Interviewer: The target is the NadR/Ttd14 AAA domain-containing protein from Flammeovirga: MHNSQVKKILITGPESTGKSTVTQQLAEWYDTLWVNEYARDYLDQLQRPYNYKDLALIAQKQFQIQKINADLANDYLFCDTGLEVIKVWSEFKYQTCDPWIKDHLSLQAFDLVFLMDIDLPWEYDEYRETPSKEIRELLFNTYKKELTDIYGGYHIINGTLDERLKKIKEIINQA

The starting nanobody, numbered sequentially rather than by an antibody scheme, is: QVQLQESGGGLVQPGGSLRLSCAASGTFFGFVIMGWYRQAPGKERELVASILFERITKYAESVEGRFTISRDNVKNTLYLQMNSLKPEDTAMYYCRDEDTRSWGQGTQVTVSS

This is the structural model for those sequences.
Amino acid sequence: MHNSQVKKILITGPESTGKSTVTQQLAEWYDTLWVNEYARDYLDQLQRPYNYKDLALIAQKQFQIQKINADLANDYLFCDTGLEVIKVWSEFKYQTCDPWIKDHLSLQAFDLVFLMDIDLPWEYDEYRETPSKEIRELLFNTYKKELTDIYGGYHIINGTLDERLKKIKEIINQA
Amino acid sequence: QVQLQESGGGLVQPGGSLRLSCAASGTFFGFVIMGWYRQAPGKERELVASILFERITKYAESVEGRFTISRDNVKNTLYLQMNSLKPEDTAMYYCRDEDTRSWGQGTQVTVSS
């Protein structure tokens, strides 16, 4: 059976970097499926504050959705974040991470990894030299380290949303 | 959509303390950066403190050591504990969800000698 070699494309990075928009537009362009960040669906339905155990449940379901959609996708599967985001979330909030999450990071088997830059000109806040910029930079640098450790590398994508889409398509077409 | 409402402002003497609250609705805080800003008359609005989750905090130099930002995910509420207040801290204080760029209505803090 030949059709099981769908290329999995990860779009990841800090919040407010255009990840969801880029992921959805790429899936539309390539006429295929995408995987949204399951945490949003999970938390929208949760009728209580989330806790540490919820992160593992979110991770397990997100991993399952990745596998299911990869079986149904056309040539590519575009993923809006992966388990690396849940690992960063768990470590920043709880200072630990469920071993299941860590054990399954490499099993996602992403073929291309795109890290969305925080330097979007049209979204730049007028309060640029502020503490919130420091937190966003901490997250970005944390992702650079994590993506290297987990996936062996990544492509940084900057510019406007249109420029980001163009750069990603060019890299995909060369692969 | 996140809706934000500040409270806890008031009139206080120099050296006094106040605790501001920011009630959030529409989503839980857990994955967004939140901040407290202030605007004095005739000045630009400035960031005072920011927090990611319940743990990663940053402060403006002018308030470091005197102010503490915190959040309670059970109550979905952001706090600013302000100690050793100075006349220079007089301003309208706003909370902000940095992800949605939503603002609250503000709460006035007045420190008068």
């Amino acid at each position: 059976m030949h059709n099981s070699q769908v290329k999995k494309i990860l779009i990841t990075g800090p919040e407010s970097t255009g990840k969801s928009t880029v992921t959805q537009q790429l899936a539309e362009w390539y006429d295929t499926l995408w995987v949204n960040e399951y945490a949003r669906d999970y938390l929208d339905q949760l009728q209580r504050p989330y806790n540490y155990k919820d992160l593992a449940l979110i991770a397990q379901k997100q991993f399952q959705i990745q596998k299911i959609n990869a079986d149904l996708a056309n040539d590519y599967l575009f993923c809006d974040t992966g388990l690396e985001v849940i690992k960063v979330w768990s470590e920043f909030k709880y200072q630990t991470c469920d071993p299941w999450i860590k054990d399954h990071l490499s099993l996602q088997a992403f073929d291309l990894v795109f890290l969305m830059d925080i330097d979007l000109p049209w979204e730049y806040d007028e309060y640029r030299e502020t503490p919130s910029k420091e937190i966003r930079e901490l997250l970005f640098n944390t992702y650079k380290k994590e993506l290297t450790d987990i996936y062996g590398g990544y492509h940084i994508i900057n510019g406007t949303l249109d420029e980001r889409l163009k750069k990603i398509k060019e890299i995909i077409n060369q692969a | 959509q996140v809706q934000l409402q500040e409270s806890g402002g008031g009139l206080v003497q120099p050296g006094g303390s106040l605790r501001l609250s920011c009630a959030a609705s529409g989503t839980f805080f857990g994955f967004v950066i939140m901040g407290w800003y202030r605007q004095a008359p005739g000045k630009e609005r400035e960031l005072v403190a920011s927090i990611l989750f319940e743990r990663i905090t940053k402060y403006a130099e002018s308030v470091e050591g005197r102010f503490t930002i915190s959040r309670d995910n059970v109550k979905n509420t952001l706090y600013l504990q302000m100690n050793s207040l100075k006349p220079e801290d007089t301003a309208m204080y706003y909370c902000r969800d940095e992800d949605t760029r939503s603002w609250g209505q503000g709460t006035q803090v007045t420190v008068s000698s």

Designer: Every structure and binding effect discussed here is computed, not measured.

Interviewer: The binder's G30, in CDR1, hydrogen-bonds through its backbone to target Y50, and R55, in CDR2, bonds to target Q95 and the F92 backbone. If we make G30->Y and R55->Y, do we lose affinity?

Designer: Yes, predicted affinity falls. The binder adopts a different pose, with Y30 against target E15, I135 and L139, and Y55 against E15 and R40. The original hydrogen bonds are gone, though either change could be responsible.

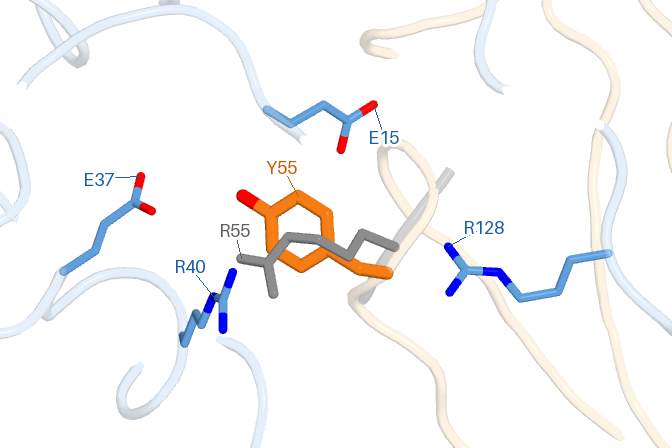
R55->Y near target E15 and R40, with the old binder laid onto the new pose, the old side chain gray, the new one orange and target residues blue. Dashes in these pictures mark polar contacts in a single prediction; a bond that most other predictions lack is treated as absent in the text.

Interviewer: Binder F28, in CDR1, rests on target R48 and P49, and F53, in CDR2, on W89, F92 and K93. Does making F28->W and F53->W hurt binding?

Designer: Yes, it hurts predicted binding. No reliable pose emerges, so I cannot say which larger ring causes trouble.

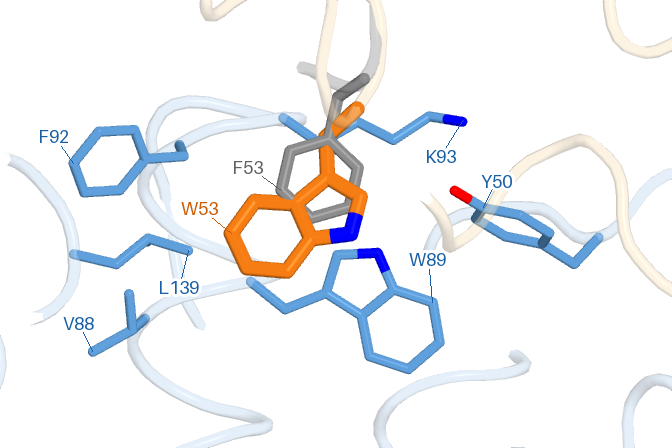
F53->W among target W89, F92 and K93.

Interviewer: The binder's S50, in CDR2, lies against target P131 and S132. Would swapping the best design so far for the S50->R variant improve our hit?

Designer: No, it is a large predicted setback, with no trustworthy placement of the binder. A long, charged arginine probably cannot fit where serine sits close to the target loop.

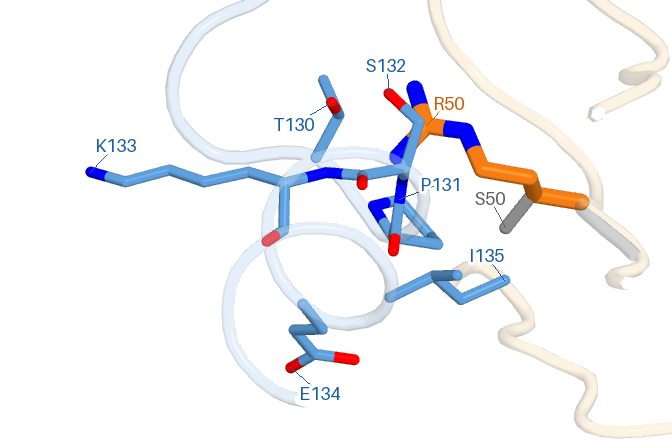
S50->R near target P131 and S132, with the variant laid onto the earlier pose.

Interviewer: Binder R101, in CDR3, only grazes target E123. Rate R101->N: helps, hurts, or neutral?

Designer: Neutral in the prediction. N101 hydrogen-bonds to target E123 and binder E98 gains a salt bridge to target R136, but other contacts vanish, including binder R55's bond to target Q95. Gains and losses may cancel, and we keep the starting design.

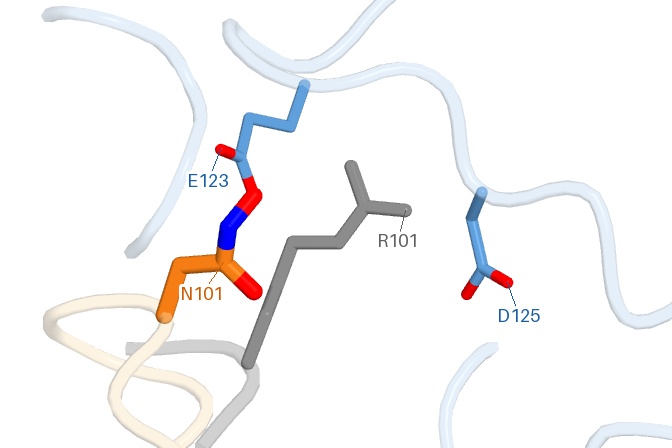
R101->N beside target E123 and D125.

Interviewer: Also in CDR3, R96 just brushes target Y127. Should R96->T be avoided?

Designer: No, it boosts predicted binding, and this becomes the best design so far. T96 has no lasting target contact, and binder Y37 and W103 leave target Y127, so the contacts do not explain the gain. Perhaps removing a bulky charge lets the binder settle better.

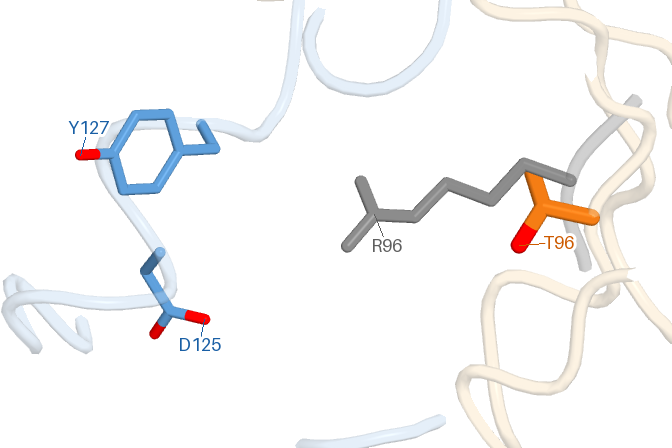
R96->T near target D125 and Y127.

Interviewer: With T96 in place, binder I56, in CDR2, touches target F92 and L138, and R101 touches target Y124. Should I expect I56->V with R101->N to boost binding?

Designer: No, expect a decline. The pose shifts, V56 keeps only target L138, and N101 holds nothing steadily. Since R101->N was neutral earlier, I suspect the shorter valine, but that comparison predates T96.

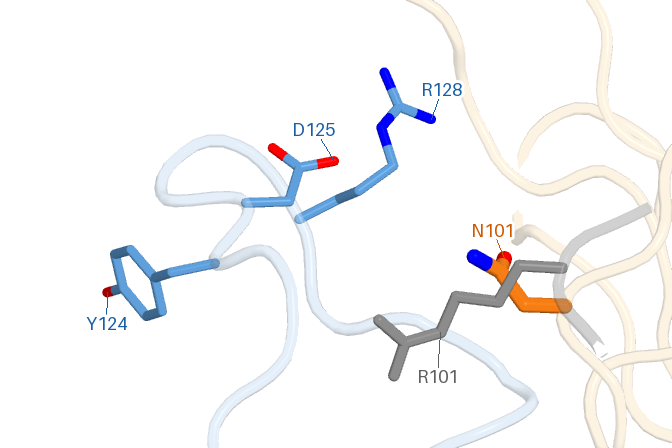
R101->N near target Y124, D125 and R128.

Interviewer: Binder F28 still meets target R48 and P49, and F53 meets W89, F92 and K93. If we make F28->G and F53->G, do we lose affinity?

Designer: Yes, modelled affinity falls sharply. Both glycines hardly reach the target, the pose moves, and neighboring CDR2 residues lose polar contacts. At least one ring probably anchors the binder.

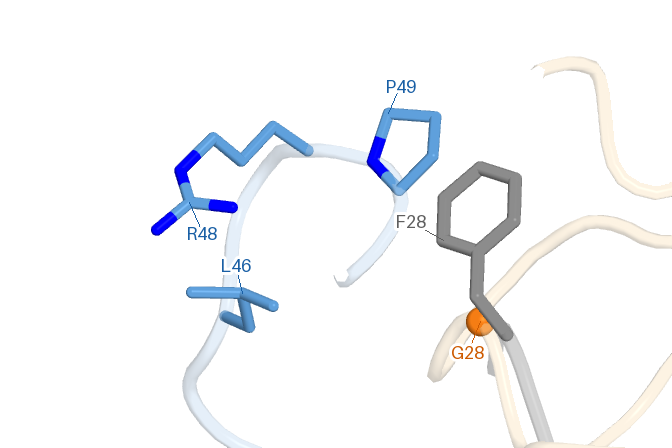
F28->G beside target L46, R48 and P49.

Interviewer: The binder's E54, in CDR2, forms a salt bridge with target K93. Does E54->S hurt binding?

Designer: Yes, it hurts badly in the model. Short, uncharged serine only skims the lysine, and binder F28 and S50 lose packing too. The charge pair likely helps hold the whole pose.

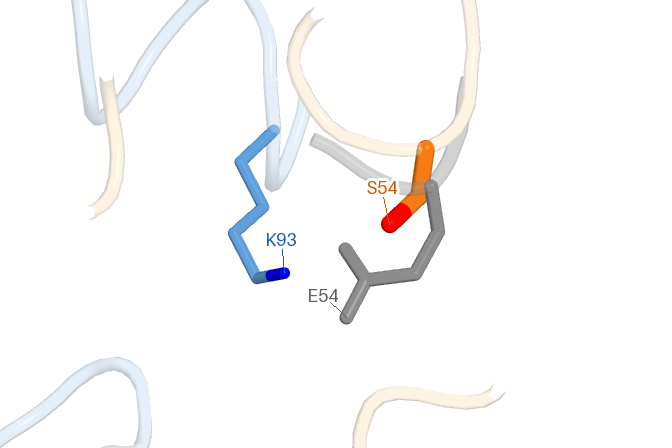
E54->S facing target K93.

Interviewer: Binder L52, in CDR2, sits against target F92, I135 and L139. Would switching to the L52->A variant improve our hit?

Designer: No, the prediction is a major setback. Alanine only grazes target I135. Binder F53 picks up target L139, but that apparently cannot replace a leucine filling this hydrophobic patch.

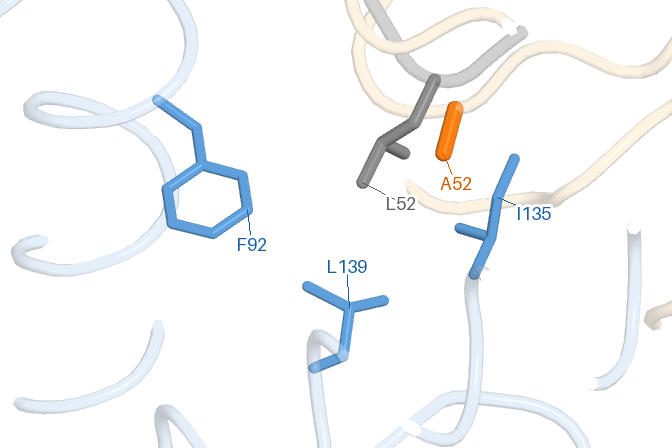
L52->A among target F92, I135 and L139.

Interviewer: Binder G30 now lightly touches target L43, Y50 and W89. How do you rate G30->T?

Designer: It hurts, as computed. T30 leans on target L43, while binder F28 loses target P49 and binder S50 loses P131. Glycine may provide a close approach or backbone shape that larger residues disturb.

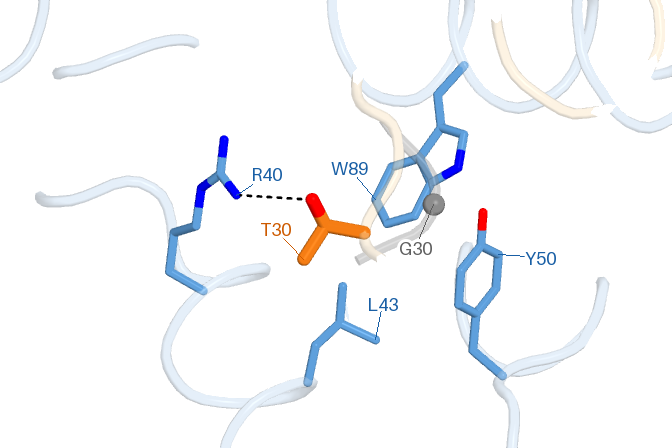
G30->T near target L43, Y50 and W89.

Interviewer: Take F28->Y, I56->V and R101->D. The old residues contact target R48 and P49, F92 and L138, and Y124, respectively. Should this combination be avoided?

Designer: Yes, predicted binding drops steeply. Y28 moves to target Y50, V56 keeps both partners, and D101 finds none. An aspartate may be unwelcome near the target's acidic E123 and D125, but no change is isolated.

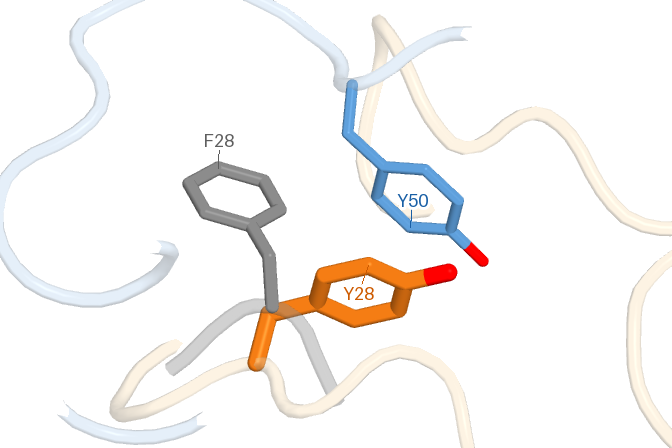
F28->Y beside target Y50, with the old binder laid onto the new pose.

Interviewer: Binder G30 skims target L43, Y50 and W89, and I51, in CDR2, skims I135. Should I expect G30->E with I51->L to boost binding?

Designer: No, expect a large decline. E30 hydrogen-bonds to target Y50 and L51 stays marginal, while binder F28 loses target R48 and P49. This fits a preference for glycine at 30, although L51 may contribute.

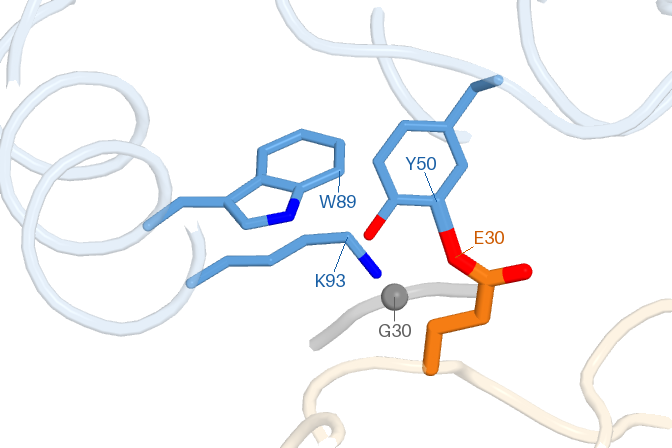
G30->E near target Y50, W89 and K93.

Interviewer: The binder's I33, in CDR1, contacts target I135 and R136. If we make I33->F, do we lose affinity?

Designer: Yes, computed affinity falls. The ring adds target S132, but binder F28 comes away from target R48 and P49. Extra bulk here may tilt the rest of CDR1.

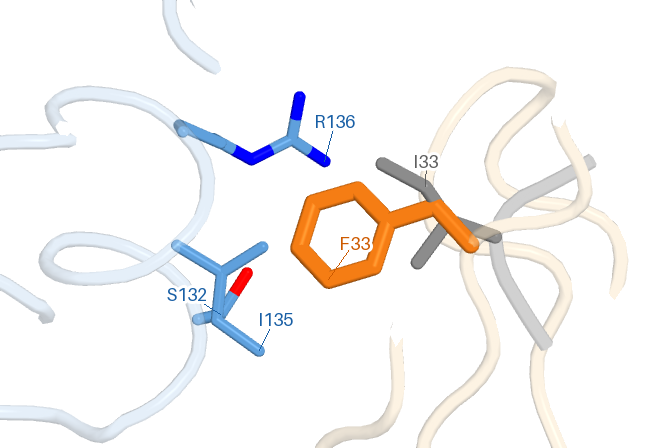
I33->F against target S132, I135 and R136.

Interviewer: Binder F53 lies on target W89, F92 and K93, and K58, in CDR2, on P131, E134 and I135. Does F53->W with K58->F hurt binding?

Designer: No, it helps in the prediction, and both changes are carried forward. W53 keeps those partners and adds target V88 and L139, while F58 touches only E134. The pose shifts, bringing binder F28 onto target R40, L43 and D44. Broader hydrophobic coverage is a plausible reason, but W53 also appeared in a weaker variant alongside W28, so it cannot take sole credit.

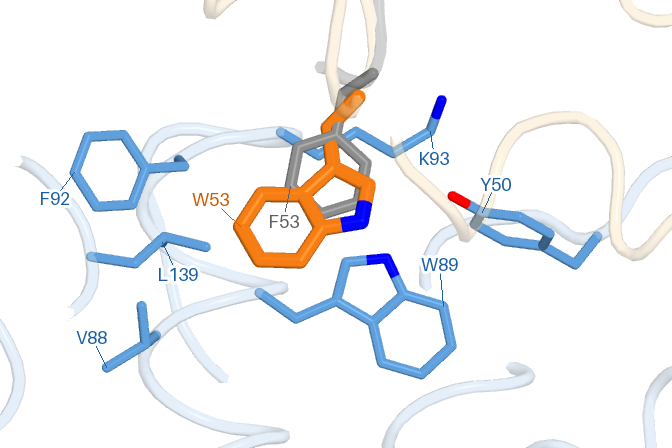
F53->W among target V88, W89, F92, K93 and L139.

Interviewer: In this pose, binder I33 contacts target E15, S132 and I135. In CDR3, E98 bonds to target S16 and S132 and touches W122 and P131, while R101 rests on W122. Would a variant with I33->F, E98->Q and R101->D improve our hit?

Designer: No, it is a severe predicted setback, without a dependable pose. F33 was already unfavorable alone, and altering two CDR3 charges may compound that.

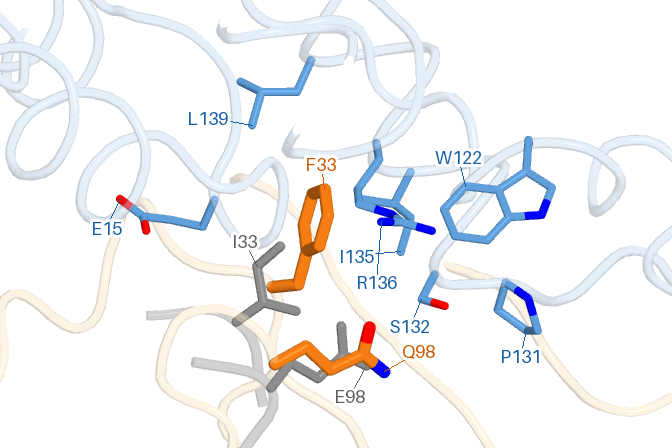
I33->F and E98->Q near target E15, W122, S132 and I135.

Interviewer: Binder I33 has a backbone hydrogen bond to target E15, besides touching E15, S132 and I135. Rate I33->V alone: helps, hurts, or neutral?

Designer: It hurts greatly in the model. Valine retains only target I135, and binder F28 and R55 each lose a contact. In this setting, the smaller side chain seems to leave the interface too loose.

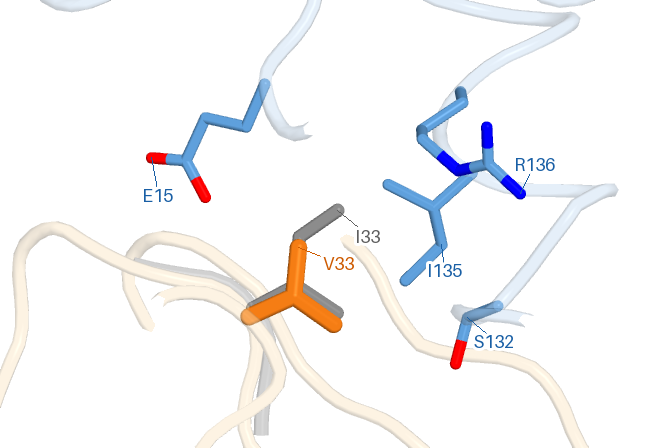
I33->V near target E15, S132 and I135.

Interviewer: Binder F28 lies along target R40, L43 and D44, and E98 engages S16, W122, P131 and S132. Should F28->K with E98->R be avoided?

Designer: Yes, predicted binding drops a long way, and the pose is uncertain. The new positive charges could be repelled by target R40 and R136, though that is conjecture.

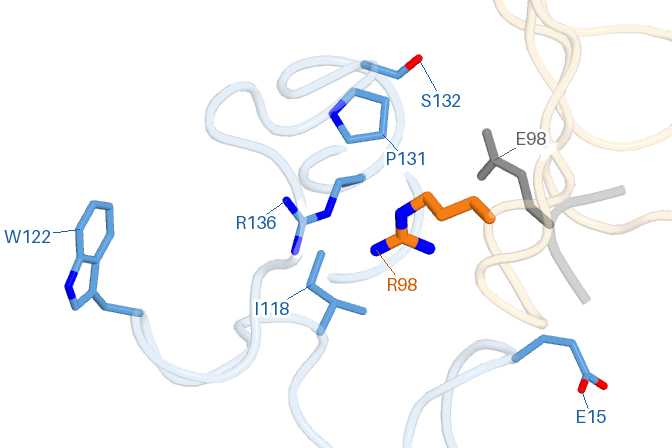
E98->R near target W122, S132 and R136.

Interviewer: Consider F28->L, I33->V and F58->E. Binder F28 touches target R40, L43 and D44, I33 touches E15, S132 and I135, and F58 touches E134. Should I expect a boost?

Designer: Yes, a boost is predicted, and all three changes are kept. L28 holds target R40 and L43, while V33 touches I135 and retains the backbone bond to E15. E58 hydrogen-bonds to the backbone of target K133, E134 and I135. Those residues begin a helix, where exposed backbone NH groups suit a carboxylate, which may outweigh repulsion from E134. Valine alone was harmful, so its companions apparently compensate, though neither is isolated.

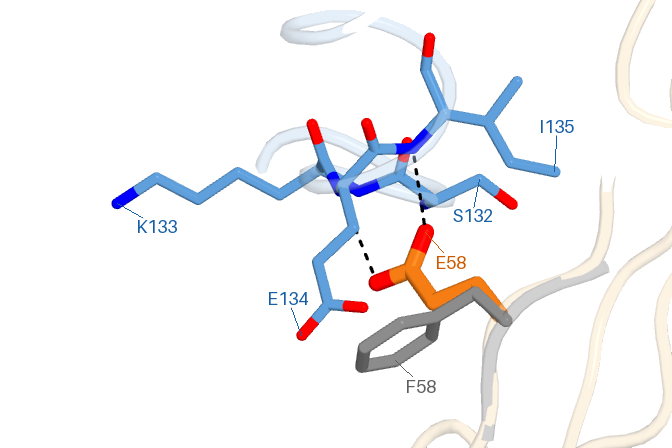
F58->E beside target S132, K133, E134 and I135.

Interviewer: Which design comes out best overall?

Designer: That variant, which is predicted to bind far better than the start, with a confidently modelled interface. It carries F28->L, I33->V, F53->W, K58->E and R96->T: QVQLQESGGGLVQPGGSLRLSCAASGTLFGFVVMGWYRQAPGKERELVASILWERITEYAESVEGRFTISRDNVKNTLYLQMNSLKPEDTAMYYCTDEDTRSWGQGTQVTVSS

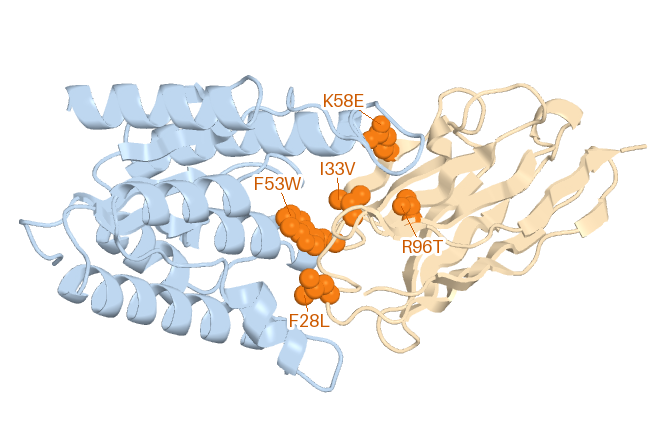
The final complex, with the target pale blue, the binder pale orange and side chains that differ from the start as orange spheres.

Interviewer: What does this target want from a binder?

Designer: The predictions favor a hydrophobic CDR2 center, with binder L52, W53 and I56 covering the target surface around W89, F92, I135, L138 and L139. Acidic side chains flank it: binder E54 pairs with target K93, and E58 caps the helix beginning at K133.

In CDR1, they favor hydrophobic residues at 28 and 31 against target R40 and L43, glycine at 30, and a medium aliphatic residue at 33, where valine succeeds only alongside other changes. Binder position 50 is best left small, and threonine beats arginine at 96. In the final model, binder E98 bonds to target S132, D99 pairs with target R40, and R101 rests on target W122.

The predictions argue against adding bulk at binder positions 30, 33 or 50, trimming L52, or removing E54's charge. A new local contact does not ensure a gain, since it often comes with losses elsewhere.